Engineer: The target is bacterial citrate lyase acyl carrier protein: MKIQKKAHAGTLESGDVLVTVMPSDTLTIEIQSPVVRQFGDAIERSARDVLDAMNIRQGAIHLDDQGALDCTLRARLHTAISRALMEEDDTADPSGKDGNTVVMTE

The starting antibody Fv, numbered sequentially along each chain, is: VH: EVQLQQSGPELVKPGASVKMSCKASGYTFTDYSMNWVKQSHGKSLEWIGRILPSAGDTFYNQKFKGKATLTVDKSSRTAHMELRSLTSADSALYFCVRGASSYNKYLLYWGQGTTVTVSS VL: DILLTQSPAILSVSPGERVSFSCRASQSILDNLHWYQQRTNGSPRLVIKYADELESGIPSRFSGSGSGTDFTLSINSVESEDIADYYCQQSLTFPLTFGGGTKLEIK

Structure prediction before any mutation:
């Protein structure tokens, strides 16, 4: 399956992770976290586990982690993907190329 | 071997635009971010932003929003940066730089730089 | 934005001396601090990552230390090839930011 539209879940608050997913021809993950030196591999592995379980083979995934527990990360990513798999006409995101702040409220 | 080959020097007039290129080789273009860095007067380094080639997603330093536009051409494995409304303050050396990984944000592979000179 | 302040602006030393470069962050960045060398007419080259981890291919005379807000790059016996500008860069948050640089000269 592939990500069909831009979607997000979570927040930038302490203990949370803001997950953004968007369409792509490839499967890529970018992670921003204060603890990437220690936990970057673990965060990436957890994200790939969720993608594998949901059979996602294409999409661009951004994780902006503020110290989320593993279970929170997995839940937010699952939610963002579920939102991005919903079929809605005219949901093209006119702000998707803004680039600096993807300010999305859940 | 990872290589980033940048386009040649640009001499342009104030108010014009310039578009420079960064051709990537030796790695899977869509797996890593492409970053751009400005070096003023051969000293000061400023991160302009980055683009994720897979989806074309960008993040800009606020100082460069409206000035710089980052794009990629996946078929030619080339990143581009366009600078608009040029002034003498835009005269600088501009680097493209590949990110280190999906989570490591140190800037690992640098192009040779493109010199932009804005002269009236 | 996280401000990085490097000091001094210029270090002048004799070959074989030990030198230290200072980088101070405006807020804690934990260990998310990296060091670059740029020789005249060259591109920056990564020398230290995460405050204290030596990059592959960099001579062992280079070392890094610090965490939080205060960071140090050291060369324990300066060689002529080390003449360059040195920059710190933080990766805690976007925008990525650099220090103003320190120029290393040989007397």
């Amino acid at each position: 399956m592939k990500i069909q539209k831009k979607a997000h879940a979570g927040t930038l608050e302490s203990g949370d992770v803001l997950v953004t997913v968007m369409p792509s021809d490839t499967l890529t993950i970018e992670i921003q976290s204060p603890v990437v030196r220690q936990f970057g591999d673990a965060i990436e592995r957890s994200a790939r586990d969720v993608l594998d379980a949901m059979n996602i083979r294409q999409g661009a995934i951004h994780l902006d982690d503020q110290g989320a527990l593993d279970c929170t990360l997995r839940a937010r990513l699952h939610t963002a993907i579920s939102r991005a798999l919903m079929e809605e006409d005219d949901t093209a995101d006119p702000s998707g190329k803004d680039g600096n702040t993807v300010v999305m409220t859940e | 071997e990872v290589q980033l080959q940048q386009s040649g020097p640009e001499l342009v007039k104030p108010g014009a635009s310039v578009k420079m290129s960064c051709k990537a080789s030796g790695y899977t273009f869509t797996d890593y971010s492409m970053n751009w860095v400005k070096q003023s007067h051969g000293k000061s380094l400023e991160w302009i932003g980055r683009i994720l080639p897979s989806a074309g997603d960008t993040f800009y330093n606020q100082k460069f929003k409206g000035k710089a536009t980052l794009t990629v051409d996946k078929s030619s494995r080339t990143a581009h940066m366009e600078l608009r409304s040029l002034t003498s303050a835009d005269s600088a050396l501009y680097f493209c730089v590949r990110g280190a990984s999906s989570y490591n944000k140190y800037l690992l592979y640098w192009g040779q730089g493109t010199t932009v000179t804005v002269s009236s | 934005d996280i401000l990085l302040t490097q000091s001094p602006a210029i270090l002048s030393v004799s070959p074989g001396e030990r030198v230290s470069f200072s980088c101070r962050a405006s807020q804690s960045i934990l260990d998310n601090l990296h060091w670059y060398q740029q020789r005249t007419n060259g591109s920056p080259r990564l020398v230290i990552k995460y405050a204290d981890e030596l990059e592959s291919g960099i001579p062992s005379r280079f070392s890094g230390s610090g965490s939080g807000t205060d960071f140090t790059l050291s060369i324990n016996s300066v060689e002529s090839e080390d003449i360059a500008d040195y920059y710190c860069q933080q990766s805690l948050t976007f925008p990525l930011t650099f220090g103003g640089g320190t120029k290393l000269e040989i007397k």

Analyst: Every structure here, and every gain, loss or tie in affinity, is a computational estimate.

Engineer: What does heavy-chain T30W do?

Analyst: Predicted affinity is about the same. In CDR-H1, threonine grazes target T26 and T28, while tryptophan rests against T26. That contact apparently adds little, so the starting design remains the template.

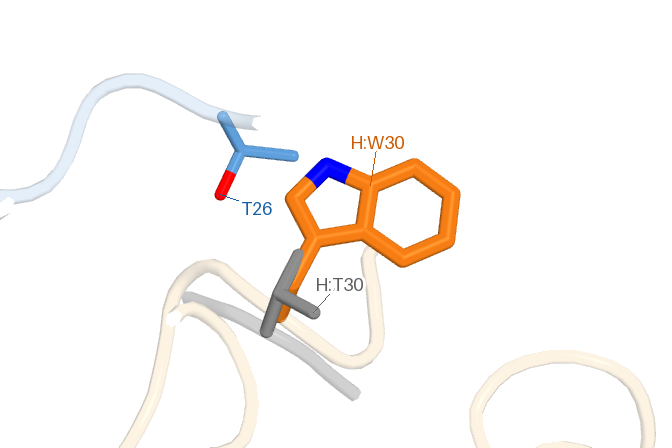
Heavy-chain T30W beside target T26, with the old side chain gray, the new one orange and the target blue. Only one of the repeated predictions is pictured each time, with dashes for its possible hydrogen bonds; the description keeps to bonds found in a majority of the models.

Engineer: And heavy-chain S102Y + light-chain Y50Q?

Analyst: This mutant is a far poorer predicted binder, with no reliable pose. In the template, S102 in CDR-H3 pairs backbones with target I31 and hydrogen-bonds to target E44. Y50 in CDR-L2 lies against target V36 and R37. Tyrosine may crowd the backbone pairing, but either replacement could be responsible.

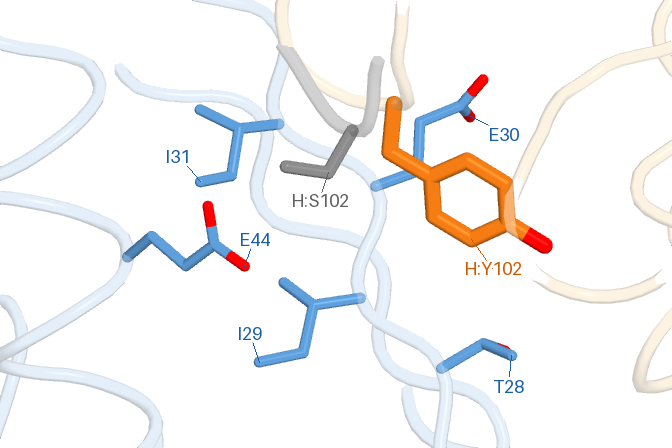
Heavy-chain S102Y, overlaid on the template's pose, near target I31 and E44.

Engineer: What about light-chain L96T?

Analyst: Predicted affinity is essentially unchanged, and the template stays. Neither residue makes a lasting target contact from this CDR-L3 position.

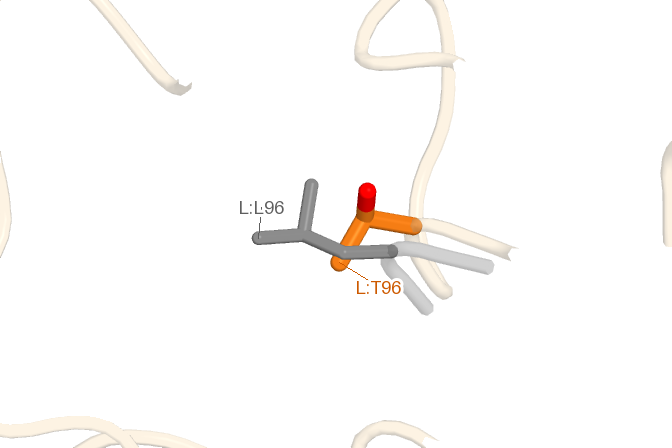
Light-chain L96T, with no target residue close enough to draw.

Engineer: How does light-chain Y50R + T93N fare?

Analyst: Predicted affinity is much lower, and the pose is uncertain. Arginine would put a positive charge where tyrosine meets target R37, so repulsion is plausible. However, T93 in CDR-L3, which brushes target Q32, changes too.

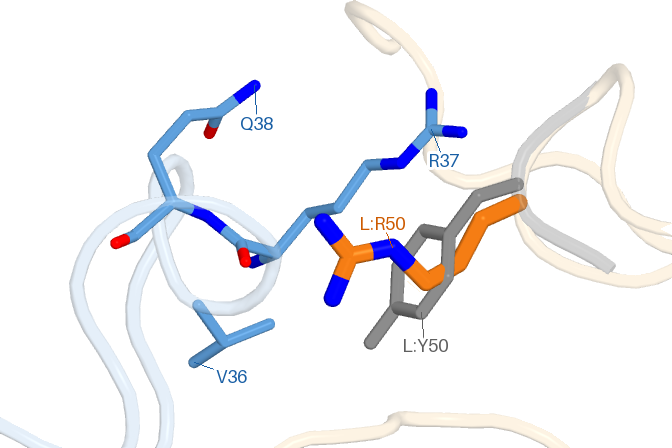
Light-chain Y50R, overlaid on the template's pose, near target V36, R37 and Q38.

Engineer: And light-chain E53R?

Analyst: It is a poorer predicted binder. The CDR-L2 glutamate forms a salt bridge with R37, on a target helix. Arginine still touches R37, but probably trades attraction for repulsion.

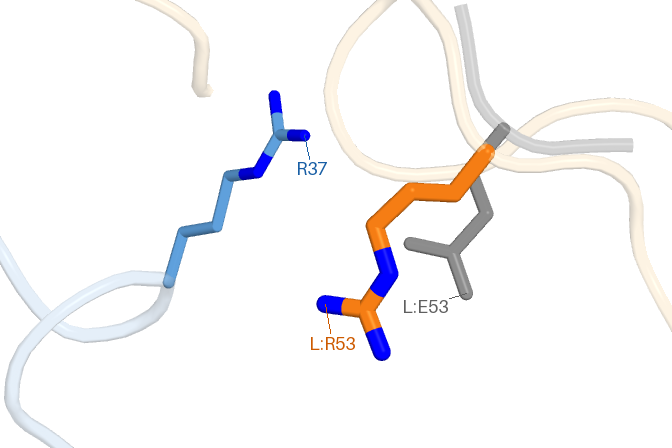
Light-chain E53R beside target R37.

Engineer: What happens with heavy-chain L107F?

Analyst: Predicted affinity is higher, and this becomes the template. Neither residue steadily touches the target, so contacts don't explain the gain. The ring might help support CDR-H3.

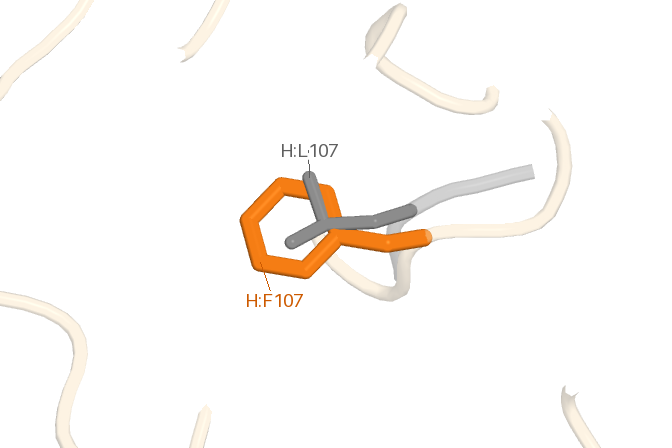
Heavy-chain L107F, with no target residue in range.

Engineer: How about light-chain L30F + D52W?

Analyst: The pair gives a poorer predicted binder. In CDR-L1, phenylalanine sits against target P34 as leucine does. In CDR-L2, tryptophan replaces a salt bridge to target R37 with simple packing, and light-chain Y50 loses its backbone hydrogen bond to R37. Those losses may explain it, though neither replacement is isolated.

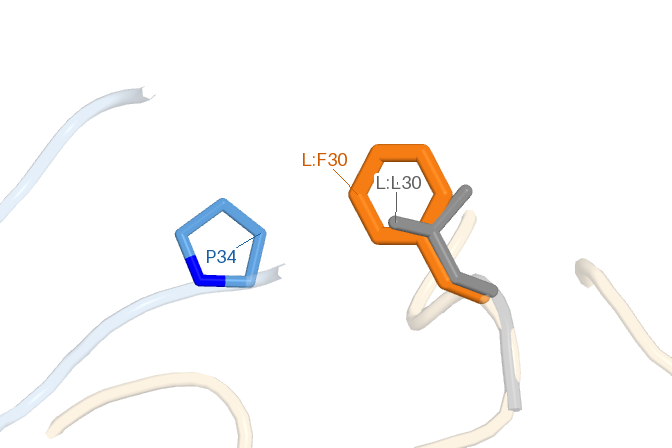
Light-chain L30F beside target P34.

Engineer: And light-chain D31E + L92F?

Analyst: This is a better predicted binder, so both replacements enter the template. In CDR-L1, D31 has a salt bridge to target R37 and a hydrogen bond to target Q38, whereas E31 just leans on R37. In CDR-L3, F92 keeps leucine's backbone hydrogen bond to target Q32 and its contact with P34. Heavy-chain A55 also picks up contact with target M22. An aromatic ring may suit the proline, but the credit can't be divided.

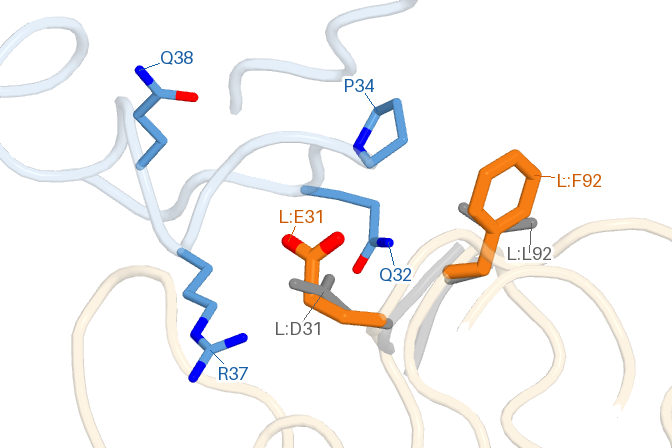
Light-chain D31E + L92F with target Q32, P34, R37 and Q38.

Engineer: What comes of heavy-chain Y103E + light-chain D52Y?

Analyst: Predicted affinity is far lower, and no dependable pose emerges. Y103 in CDR-H3 nestles against target I31, V36, G40 and D41, and hydrogen-bonds to D41. Glutamate would remove the ring and bring negative charge toward that acid. D52Y also gives up the charge that pairs with target R37, so both could hurt.

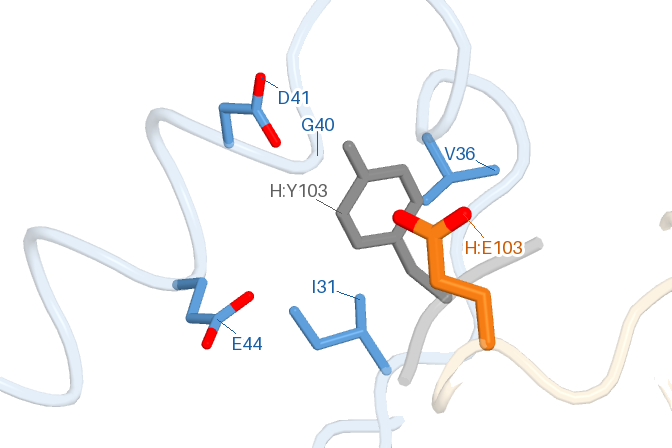
Heavy-chain Y103E with target I31, V36, G40, D41 and E44.

Engineer: What does light-chain N32M do?

Analyst: It makes a much poorer predicted binder. The CDR-L1 asparagine hydrogen-bonds to the backbone of target P34, while methionine only presses against that residue. A new salt bridge between heavy-chain K105 and target E30 evidently doesn't compensate.

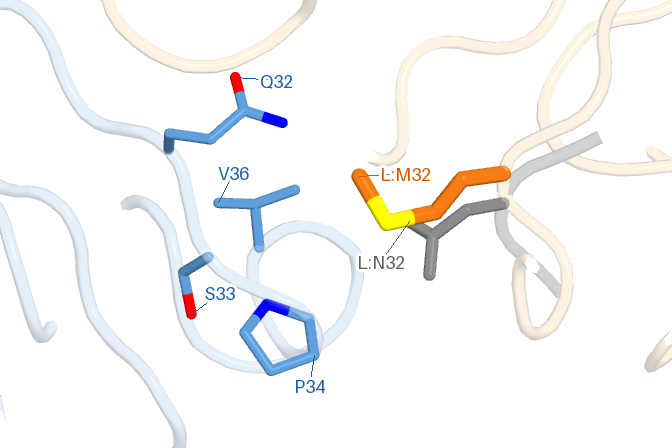
Light-chain N32M with target Q32, S33, P34 and V36.

Engineer: And light-chain N32L?

Analyst: Predicted affinity is again far lower. Leucine is close to asparagine in size and touches target P34, but its side chain cannot hydrogen-bond. Together, these mutants suggest that the polar bond matters more than nonpolar contact here.

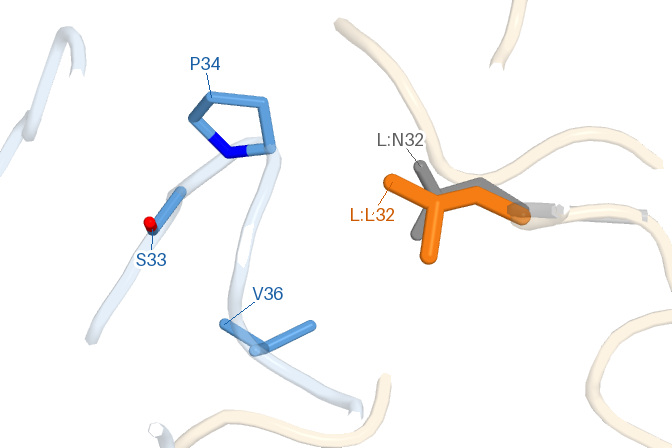
Light-chain N32L near target S33, P34 and V36, with the template overlaid on the mutant's pose.

Engineer: What about light-chain E31Q + F92W?

Analyst: That is a far poorer predicted binder. Q31 hydrogen-bonds to target R37, and W92 keeps phenylalanine's contacts with target Q32 and P34, but light-chain L30 comes away from P34. The larger ring may displace it, or the lost negative charge may matter. The contacts don't settle which.

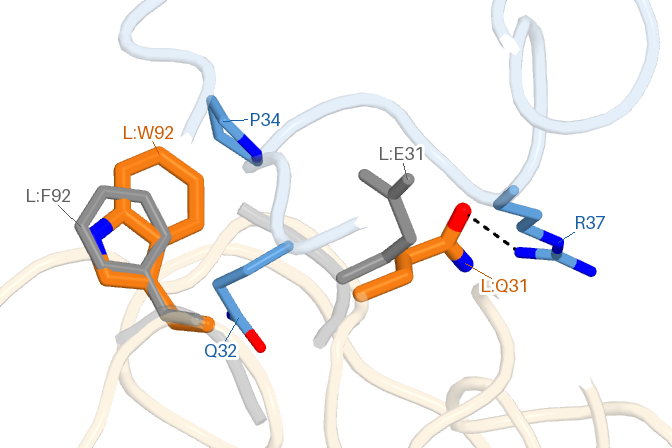
Light-chain E31Q + F92W with target Q32, P34 and R37.

Engineer: How does light-chain Y50N compare?

Analyst: Predicted affinity is about level, so the template keeps tyrosine. Asparagine loses target V36 but retains the packing and backbone hydrogen bond with R37. Heavy-chain T30, S33 and R50 gain hydrogen bonds to target T28, E30 and H62 respectively, while heavy-chain S54 loses its bond to T28. The ring seems dispensable, which cautions against blaming its loss for the earlier paired results.

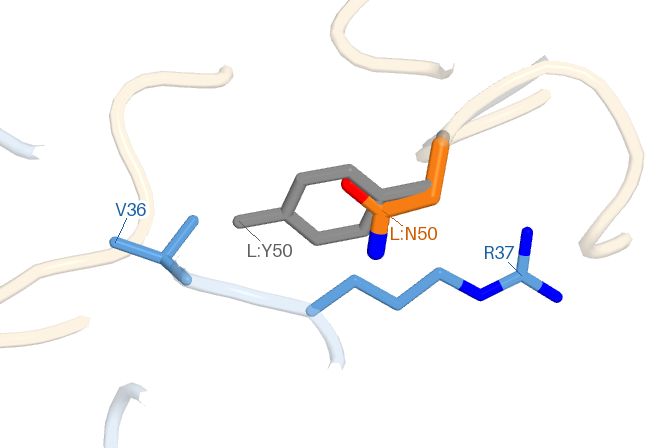
Light-chain Y50N beside target V36 and R37.

Engineer: And heavy-chain D57E?

Analyst: Predicted affinity is lower. The CDR-H2 aspartate forms a salt bridge with target K6 and touches M22. Glutamate keeps the M22 contact but loses the bridge and approaches target E30. The extra length seems to misplace the charge.

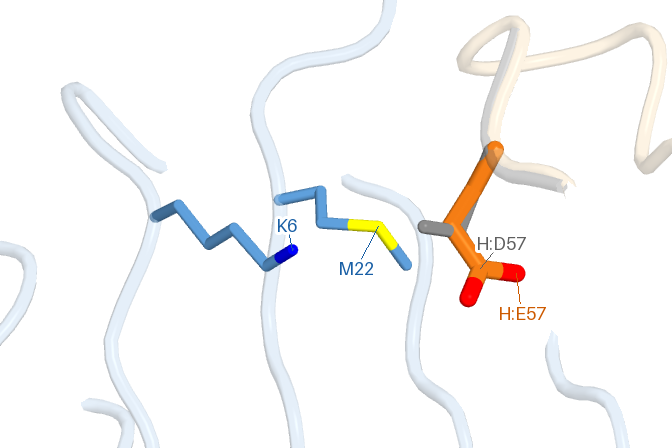
Heavy-chain D57E with target K6 and M22.

Engineer: What happens with heavy-chain G99Y + light-chain L96T?

Analyst: The mutant is a better predicted binder and becomes the template. Neither position holds a target contact before or after. Heavy-chain S33 gains a hydrogen bond to target E30, while heavy-chain S54 and K105 stop packing against target T28 and E30 respectively. L96T alone is neutral on the starting design, hinting that G99Y acts indirectly through CDR-H3, though the two may cooperate.

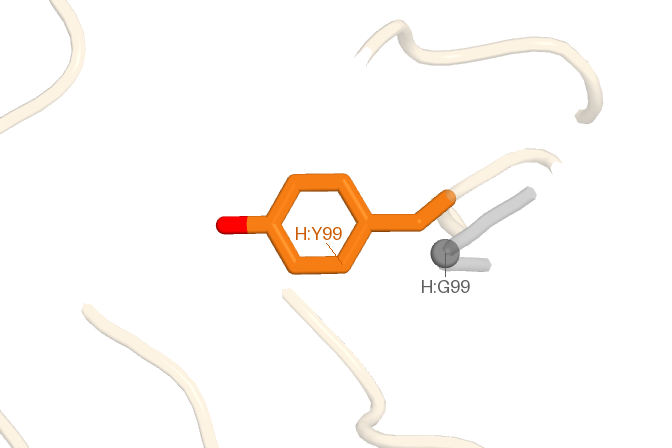
Heavy-chain G99Y, with no target residue near enough to show.

Engineer: How about light-chain E31W + T93Y?

Analyst: Predicted affinity is much lower, with no trustworthy pose. In the template, E31 lies against target R37 and T93 skims target Q32. The large rings may crowd this region, and an acid near R37 is lost, but the causes can't be separated.

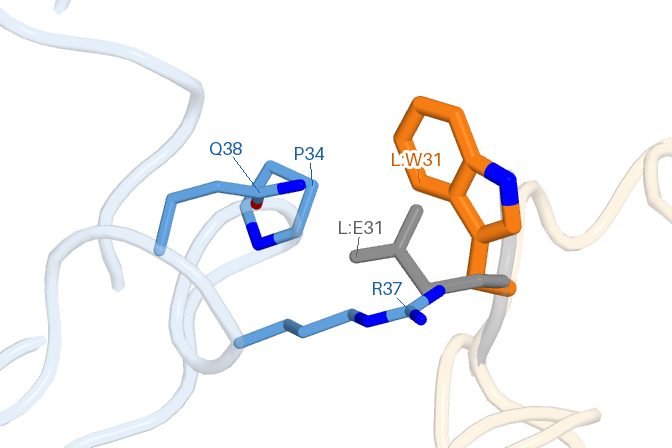
Light-chain E31W with target P34, R37 and Q38.

Engineer: And light-chain T93Q?

Analyst: It is an equally good predicted binder, near enough, and the template stays. Glutamine, like threonine, only grazes target Q32, so it presumably has little to add.

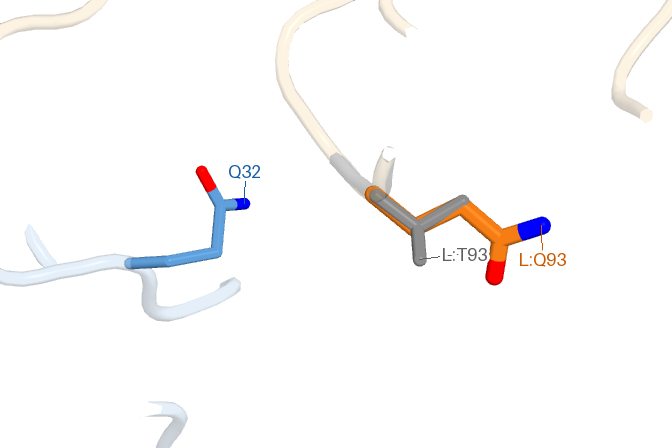
Light-chain T93Q beside target Q32.

Engineer: What does light-chain P95L do?

Analyst: Predicted affinity is higher, and the replacement is kept. Neither residue makes a steady target contact, but neighboring light-chain F94 now meets target H62, and heavy-chain K105 packs against target E30 again. Removing proline's constraint may let CDR-L3 settle differently.

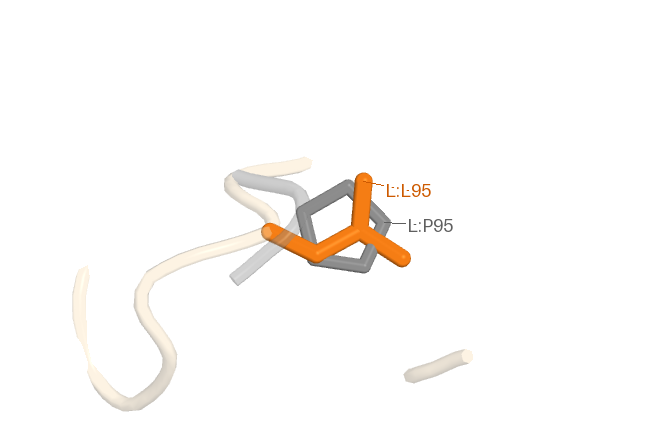
Light-chain P95L, with no target residue close enough to appear.

Engineer: Which design is best overall?

Analyst: That last mutant, a far better predicted binder than the start, with a confidently modelled interface. It carries heavy-chain G99Y + L107F and light-chain D31E + L92F + P95L + L96T.

Its sequence is: VH: EVQLQQSGPELVKPGASVKMSCKASGYTFTDYSMNWVKQSHGKSLEWIGRILPSAGDTFYNQKFKGKATLTVDKSSRTAHMELRSLTSADSALYFCVRYASSYNKYFLYWGQGTTVTVSS VL: DILLTQSPAILSVSPGERVSFSCRASQSILENLHWYQQRTNGSPRLVIKYADELESGIPSRFSGSGSGTDFTLSINSVESEDIADYYCQQSFTFLTTFGGGTKLEIK

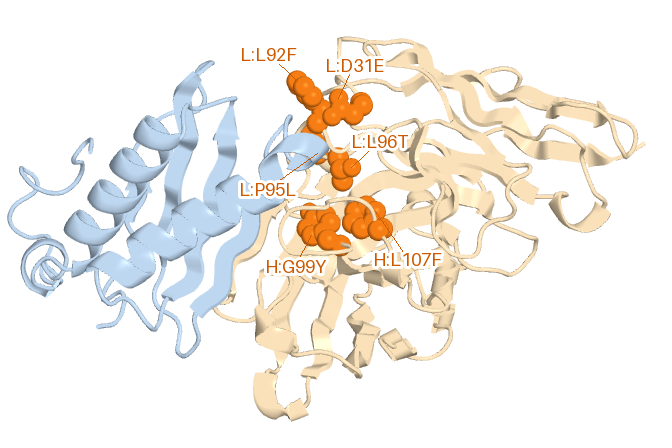
The final complex, with the target pale blue, the binder pale orange and the changed side chains as orange spheres.

Engineer: So what does this target want from a binder?

Analyst: The predictions favor acids around target R37, with light-chain D52 and E53 forming salt bridges. Light-chain E31 touches R37 and, in the final model, hydrogen-bonds to target Q38. At target P34, they favor the hydrogen-bonding amide of light-chain N32, flanked by nonpolar L30 and F92.

On the heavy chain, the favored design keeps small S102 paired with the backbone of target I31, and aromatic Y103 against the target helix at V36, G40 and D41, though both are varied only in paired mutants. Heavy-chain S33, R50 and K105 surround target E30, and the short acid at heavy-chain 57 reaches target K6.

The predictions disfavor positive charge at light-chain 53, nonpolar residues at light-chain 32 and a longer acid at heavy-chain 57. Combinations placing large rings at light-chain 31 or 52 also fare poorly. Most retained replacements make no steady target contact, so the predictions favor preserving the polar anchors while adjusting the CDR-H3 and CDR-L3 residues behind them.